The target was a helix-turn-helix protein from Gammaproteobacteria.

Target sequence: MNNRVQFIEADGRRAFAVVPIDLWDQLSALAEELDDAALYRDAKAADDGVRIPGAVAFAIAAGTHPVKAWREYRGLTQDALIERVGISKPFLSQIETGKRRFGAATLRALADALGVTADDLL

Starting nanobody, numbered sequentially along the chain: QVQLVESGGGLVQAGGSLRLSCTASGRTFDILLMAWFRQAPGKEREFLATVFWRSGYRYYMDSVKGRFTISRDKGKNTVYLQMDSLKPEDTAVYYCTATNLGGLFGQYWGQGTQVTVSS

Predicted complex (target, then binder):
């Protein structure tokens, strides 16, 4: 088994392995079986916490843009949010209706103003 | 431009278990979350559970909390719904959805898979 595998060293350590394609296919299939069981177990373990309010999770899952879902959950008007973020009302409206993308700076400013992480808006 | 294919539906006895799968294809790199809905004959479509794609955060409606488990495999672009302790009232067409935020915001729906729980 091991004599079918070659190794490539980097920094004095084994960094990469070269495996025959039939062995790679076999290992990949086994890994997929293990991943399915681990994903189920990890999902059950992660069910304990509430990080995102149910109203927000439901709204996003039902088709509301995440920025709008969080803004409404916080009780903020569009006018209140744009003052905190420093963007125009038409720009926010285009974001919330899904007509406009926004960059990293706007993402951070929206997350800060809504009291959430950037991942909650991605 | 996301296509969703559900599988794993079927007939199962009350008290039994069933695992649904839904695989996303197309432009999948900007998925924000995936979710499961169901619709029983003559009833409104019902939200069940969602998983946020990057963080892995999960949310469940009270009607299924403790019995259903949502999970995801990012490498396969697949979301699962493990359904345990099934009851006849769980009989419905189950729909997978994906919400993506890359490009323009959009929501996509699968064709649905039938789950029938016999008493």

Every structure and effect reported here came from computational prediction, and none was measured.

The first trial was L33W+R54W, and its predicted effect on binding was strongly negative. The binder's L33, in CDR1, had rested against target I60 and A61, while its R54, in CDR2, had only grazed target D119 and L122. The variant could not be placed reliably on the target. Tryptophan may have been too bulky at either site, but the starting design remained the baseline without revealing which.

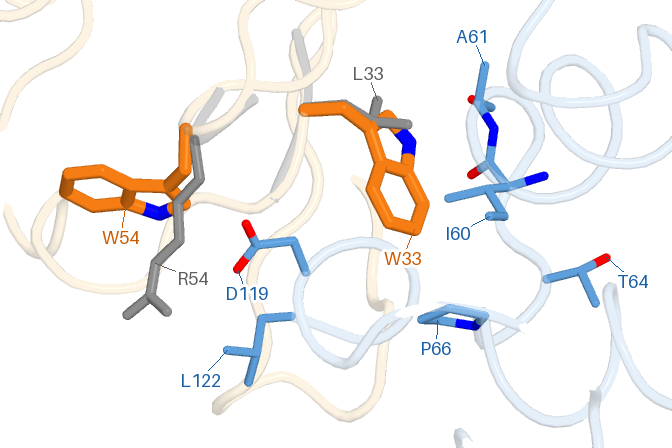
L33W+R54W laid onto the earlier pose near target I60, A61, D119 and L122, with old side chains gray, new ones orange and target residues blue. Here and below, any dashes link polar atoms that lie close in one sampled model; the discussion ignores those that don't recur across predictions.

The prediction for T50I+Y57W, both in CDR2, was much worse. The binder's T50 had lightly brushed target A57 and A61. Its Y57 had lain along target V50, R51 and I52, hydrogen-bonding to the I52 backbone. No convincing complex emerged, perhaps because the larger tryptophan could not reproduce that fit, though T50I may also have contributed.

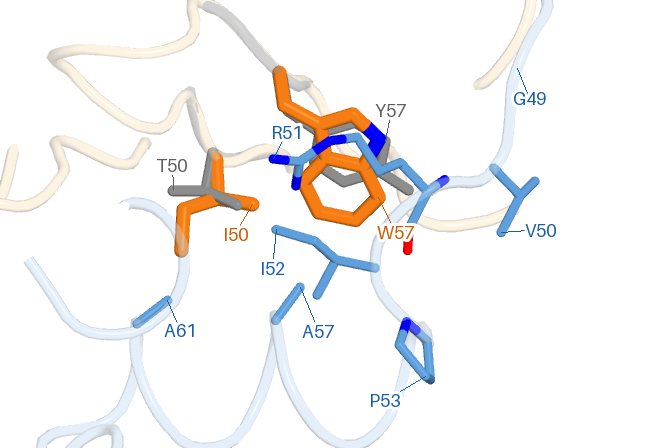
T50I+Y57W laid onto the earlier pose, with target V50, R51, I52, A57 and A61.

L32A, in CDR1, was an affinity-reducing change in the model. Leucine had nestled against target L122, whereas alanine hardly reached it, and the binder repositioned. This site probably needed a side chain long enough to cover that hydrophobic residue.

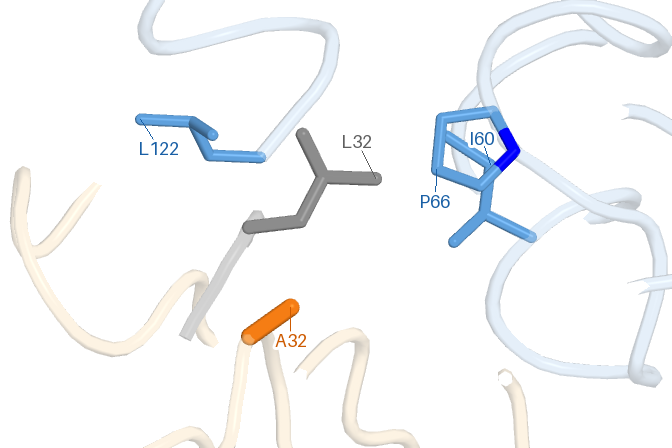
L32A beside target I60, P66 and L122.

Next came G103F, in CDR3, which left predicted binding essentially unaffected. Glycine had made only slight contact with target R101; phenylalanine leaned against it as the binder adjusted its position. The added contact brought no evident benefit, and the mutation was not kept.

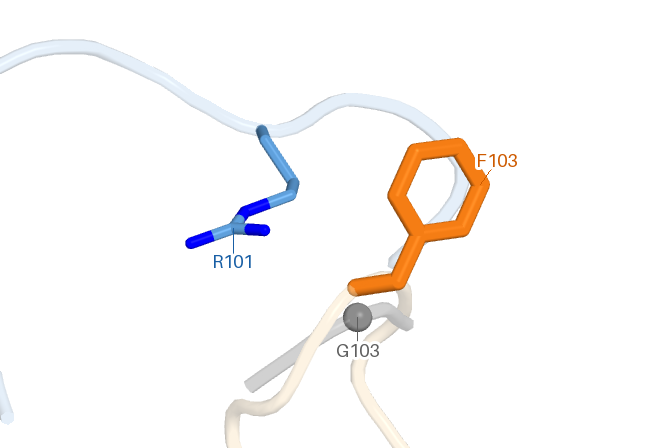
G103F beside target R101.

The computed effect of R54M+Y57V was negative, and the binding geometry became uncertain. The binder gave up an arginine near target D119 and the tyrosine that had lined target V50, R51 and I52. Each position had now been changed in two unfavorable pairs, but never alone. The tyrosine's more extensive contacts made it the likelier suspect.

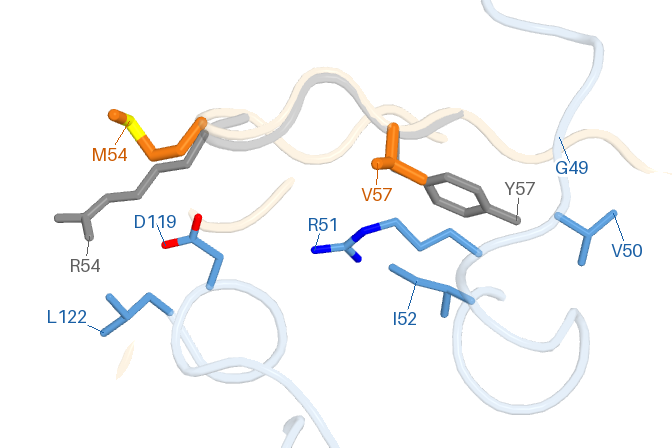
R54M+Y57V laid onto the earlier pose, with target V50, R51, I52, D119 and L122.

In a word, the prediction for T99V was better. This CDR3 threonine had just skimmed target I60, while valine settled against it, with some movement of the binder. Valine has nearly the same shape but carries a methyl in place of the hydroxyl, which plausibly suited a hydrophobic neighbor. T99V entered the baseline.

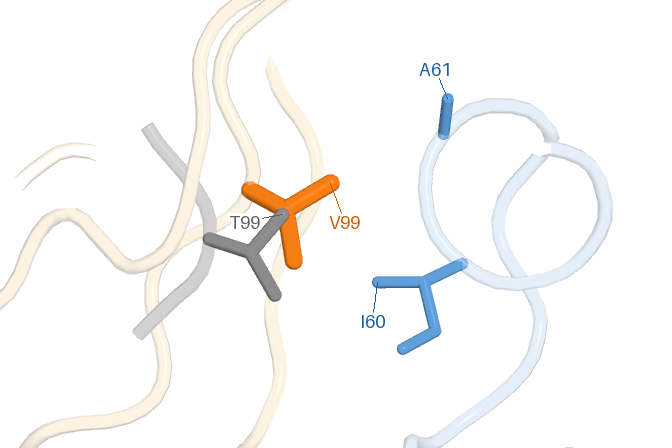
T99V beside target I60 and A61.

Y59T+L104D lowered the expected affinity. In CDR2, Y59 had covered target G54 and A57, but threonine retained only A57. In CDR3, L104 had lain against target K99, R100 and R101, while aspartate merely brushed G98, forming no salt bridge with that basic stretch.

As the binder moved, its Y57 gained hydrogen bonds to the backbone of target G49 and R51, and its F105 traded target P66 for G98. These gains apparently did not make up for the lost packing.

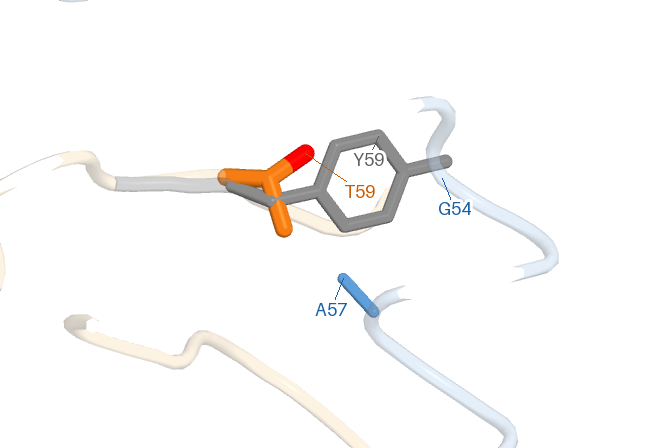
Y59T near target G54 and A57, with the old binder laid onto the new pose.

The following trial examined Y59S alone, and modelled binding was diminished. Serine scarcely reached target G54 and A57. Such small helix residues leave a surface that a broad ring can cover, which may explain why both variants with a short side chain here lost ground.

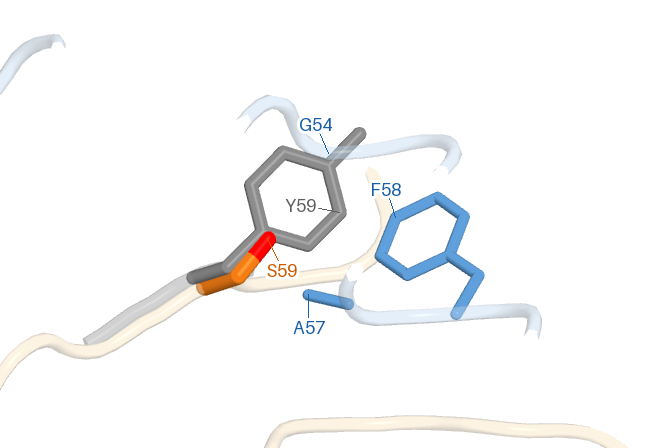
Y59S beside target G54, A57 and F58.

L33P had a strongly negative predicted effect. The binder lost the leucine that had met target I60 and A61, and no dependable arrangement of the complex was found. Proline could have both removed packing and distorted CDR1. Together with the earlier tryptophan variant, this suggested that leucine's size and flexibility suited the site.

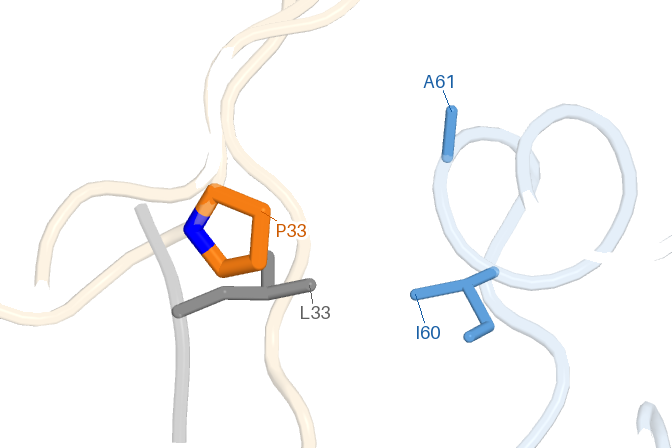
L33P beside target I60 and A61.

L32H+S55E came out much better in the prediction. In the baseline, the binder's L32 had contacted target P66 and L122. Histidine kept both, reached D120 and hydrogen-bonded to the L122 backbone. In CDR2, S55 had had no consistent partner, whereas glutamate formed a salt bridge with target R51, although it also sat near the negatively charged D120.

The binder resettled, its F52 losing target I60 and its L104 losing target R101. The new polar interactions probably outweighed these costs, but neither mutation could be credited separately. Both were carried forward.

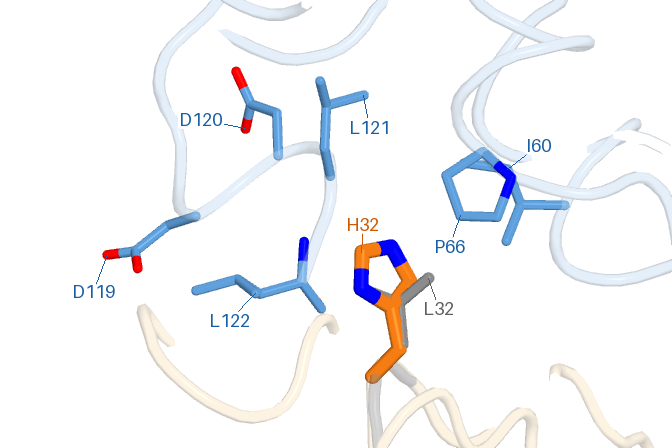
L32H near target P66, D120 and L122, with the old binder laid onto the new pose.

V99R was a sharply affinity-reducing change in the model. The binder's valine had fitted against target I60, and with arginine the complex could no longer be modelled with confidence. A long, charged side chain was presumably hard to accommodate where a compact, nonpolar one had outperformed even threonine.

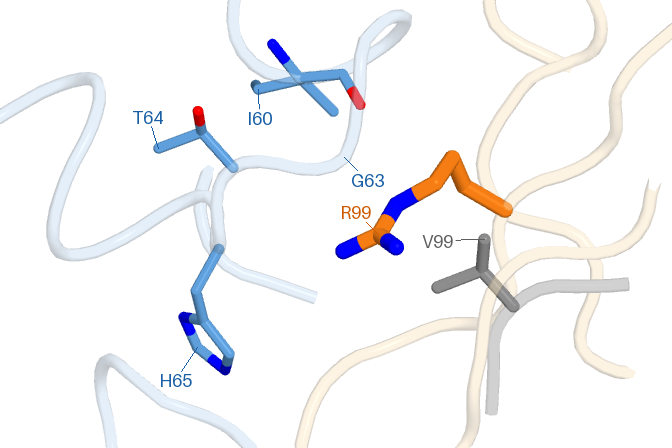
V99R beside target I60, G63, T64 and H65.

With Q107I, in CDR3, predicted binding was diminished. Glutamine had hydrogen-bonded to the backbone of target A61 and G63, around the end of a helix. Isoleucine, whose side chain cannot make such bonds, only grazed A61, A62 and G63. Exposed backbone here seemed to call for a polar partner.

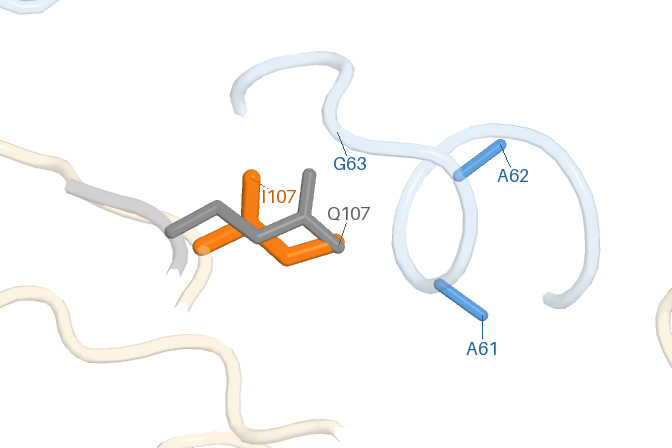
Q107I beside target A61, A62 and G63.

The computed effect of A35Y+F52V was strongly negative. The binder's A35, in CDR1, had sat just within reach of target A61, and its F52, in CDR2, had pressed against target I52 and A57. The variant had no trustworthy placement. Tyrosine may have crowded the helix, valine may have left a gap, or both.

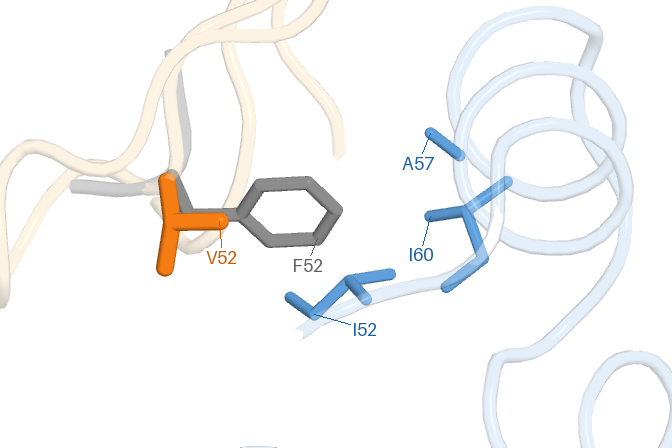
F52V laid onto the earlier pose, with target I52, A57 and I60.

For L101V, in CDR3, the predicted verdict was better. Like leucine, valine contacted target P66 and L122. The binder shifted, its F105 picking up target G98 while its L104 let go of target K99. The smaller side chain may have allowed a more comfortable fit, though the contacts did not clearly explain the gain. L101V joined the baseline.

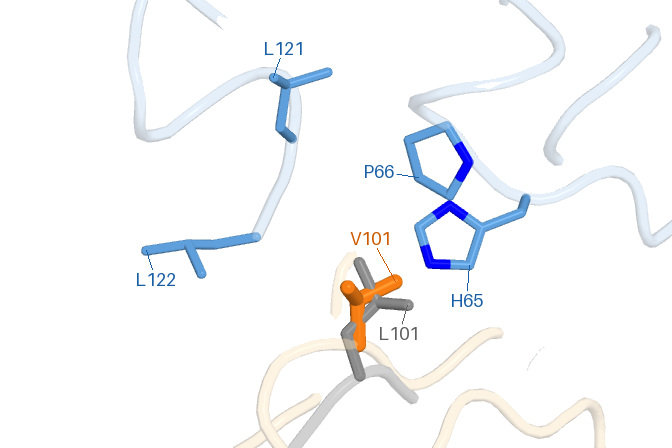
L101V beside target H65, P66, L121 and L122.

T97S, also in CDR3, was affinity-neutral in the prediction. Threonine had made glancing contact with target A61, and serine had no lasting contact. The binder's framework residue F37 also lost touch with A61. These contacts appeared to matter little, and the baseline stayed unchanged.

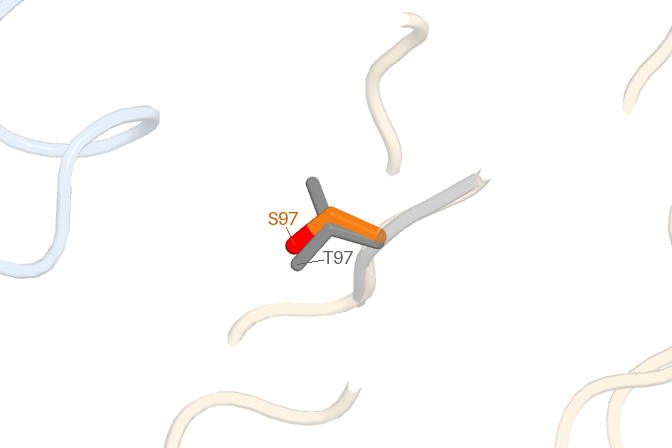
T97S with the old binder laid onto the new pose and no target residue close enough to be drawn.

The best design overall carried L32H+S55E+T99V+L101V. It was predicted to bind much better than the starting nanobody, with a confidently modelled interface.

Final sequence: QVQLVESGGGLVQAGGSLRLSCTASGRTFDIHLMAWFRQAPGKEREFLATVFWREGYRYYMDSVKGRFTISRDKGKNTVYLQMDSLKPEDTAVYYCTAVNVGGLFGQYWGQGTQVTVSS

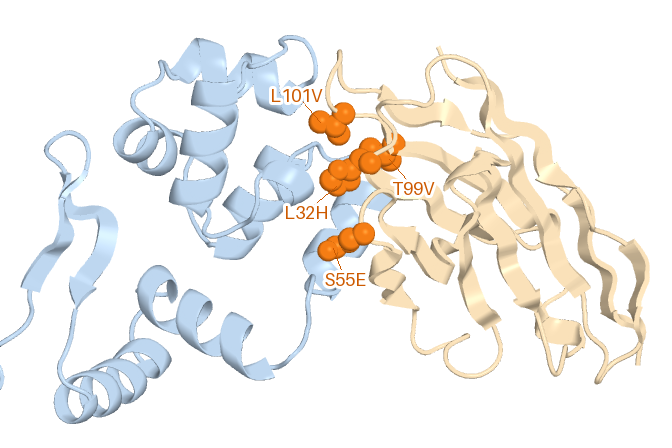
The whole final complex, with the target pale blue, the binder pale orange and the side chains of L32H+S55E+T99V+L101V as orange spheres.

Against this target, the predictions favored close, largely hydrophobic coverage of its helix around G54, A57, F58, I60 and A61. On the binder, that meant leucine at 33, a compact valine at 99 and a broad tyrosine at 59. The binder's F47 and F52 completed this surface, with Y57 along the neighboring target loop and F105 across target G63 to P66, though none of these was tested alone. Near target P66 and L122, valine was preferred to leucine at binder position 101, while position 32 needed more reach than alanine offered.

Around that core, the predictions favored polar groups with specific partners: the binder's Q107 bonding to the target backbone at A61 and, as a pair, its H32 bonding to the backbone of target L122 and its E55 meeting target R51. They disfavored shrinking binder residues 32 or 59, proline at 33, arginine at 99 and a nonpolar replacement at 107. Paired mutations also counseled caution about adding bulk at 33 or 35 and replacing F52, Y57 or L104, while extra contact from position 103 offered no predicted advantage.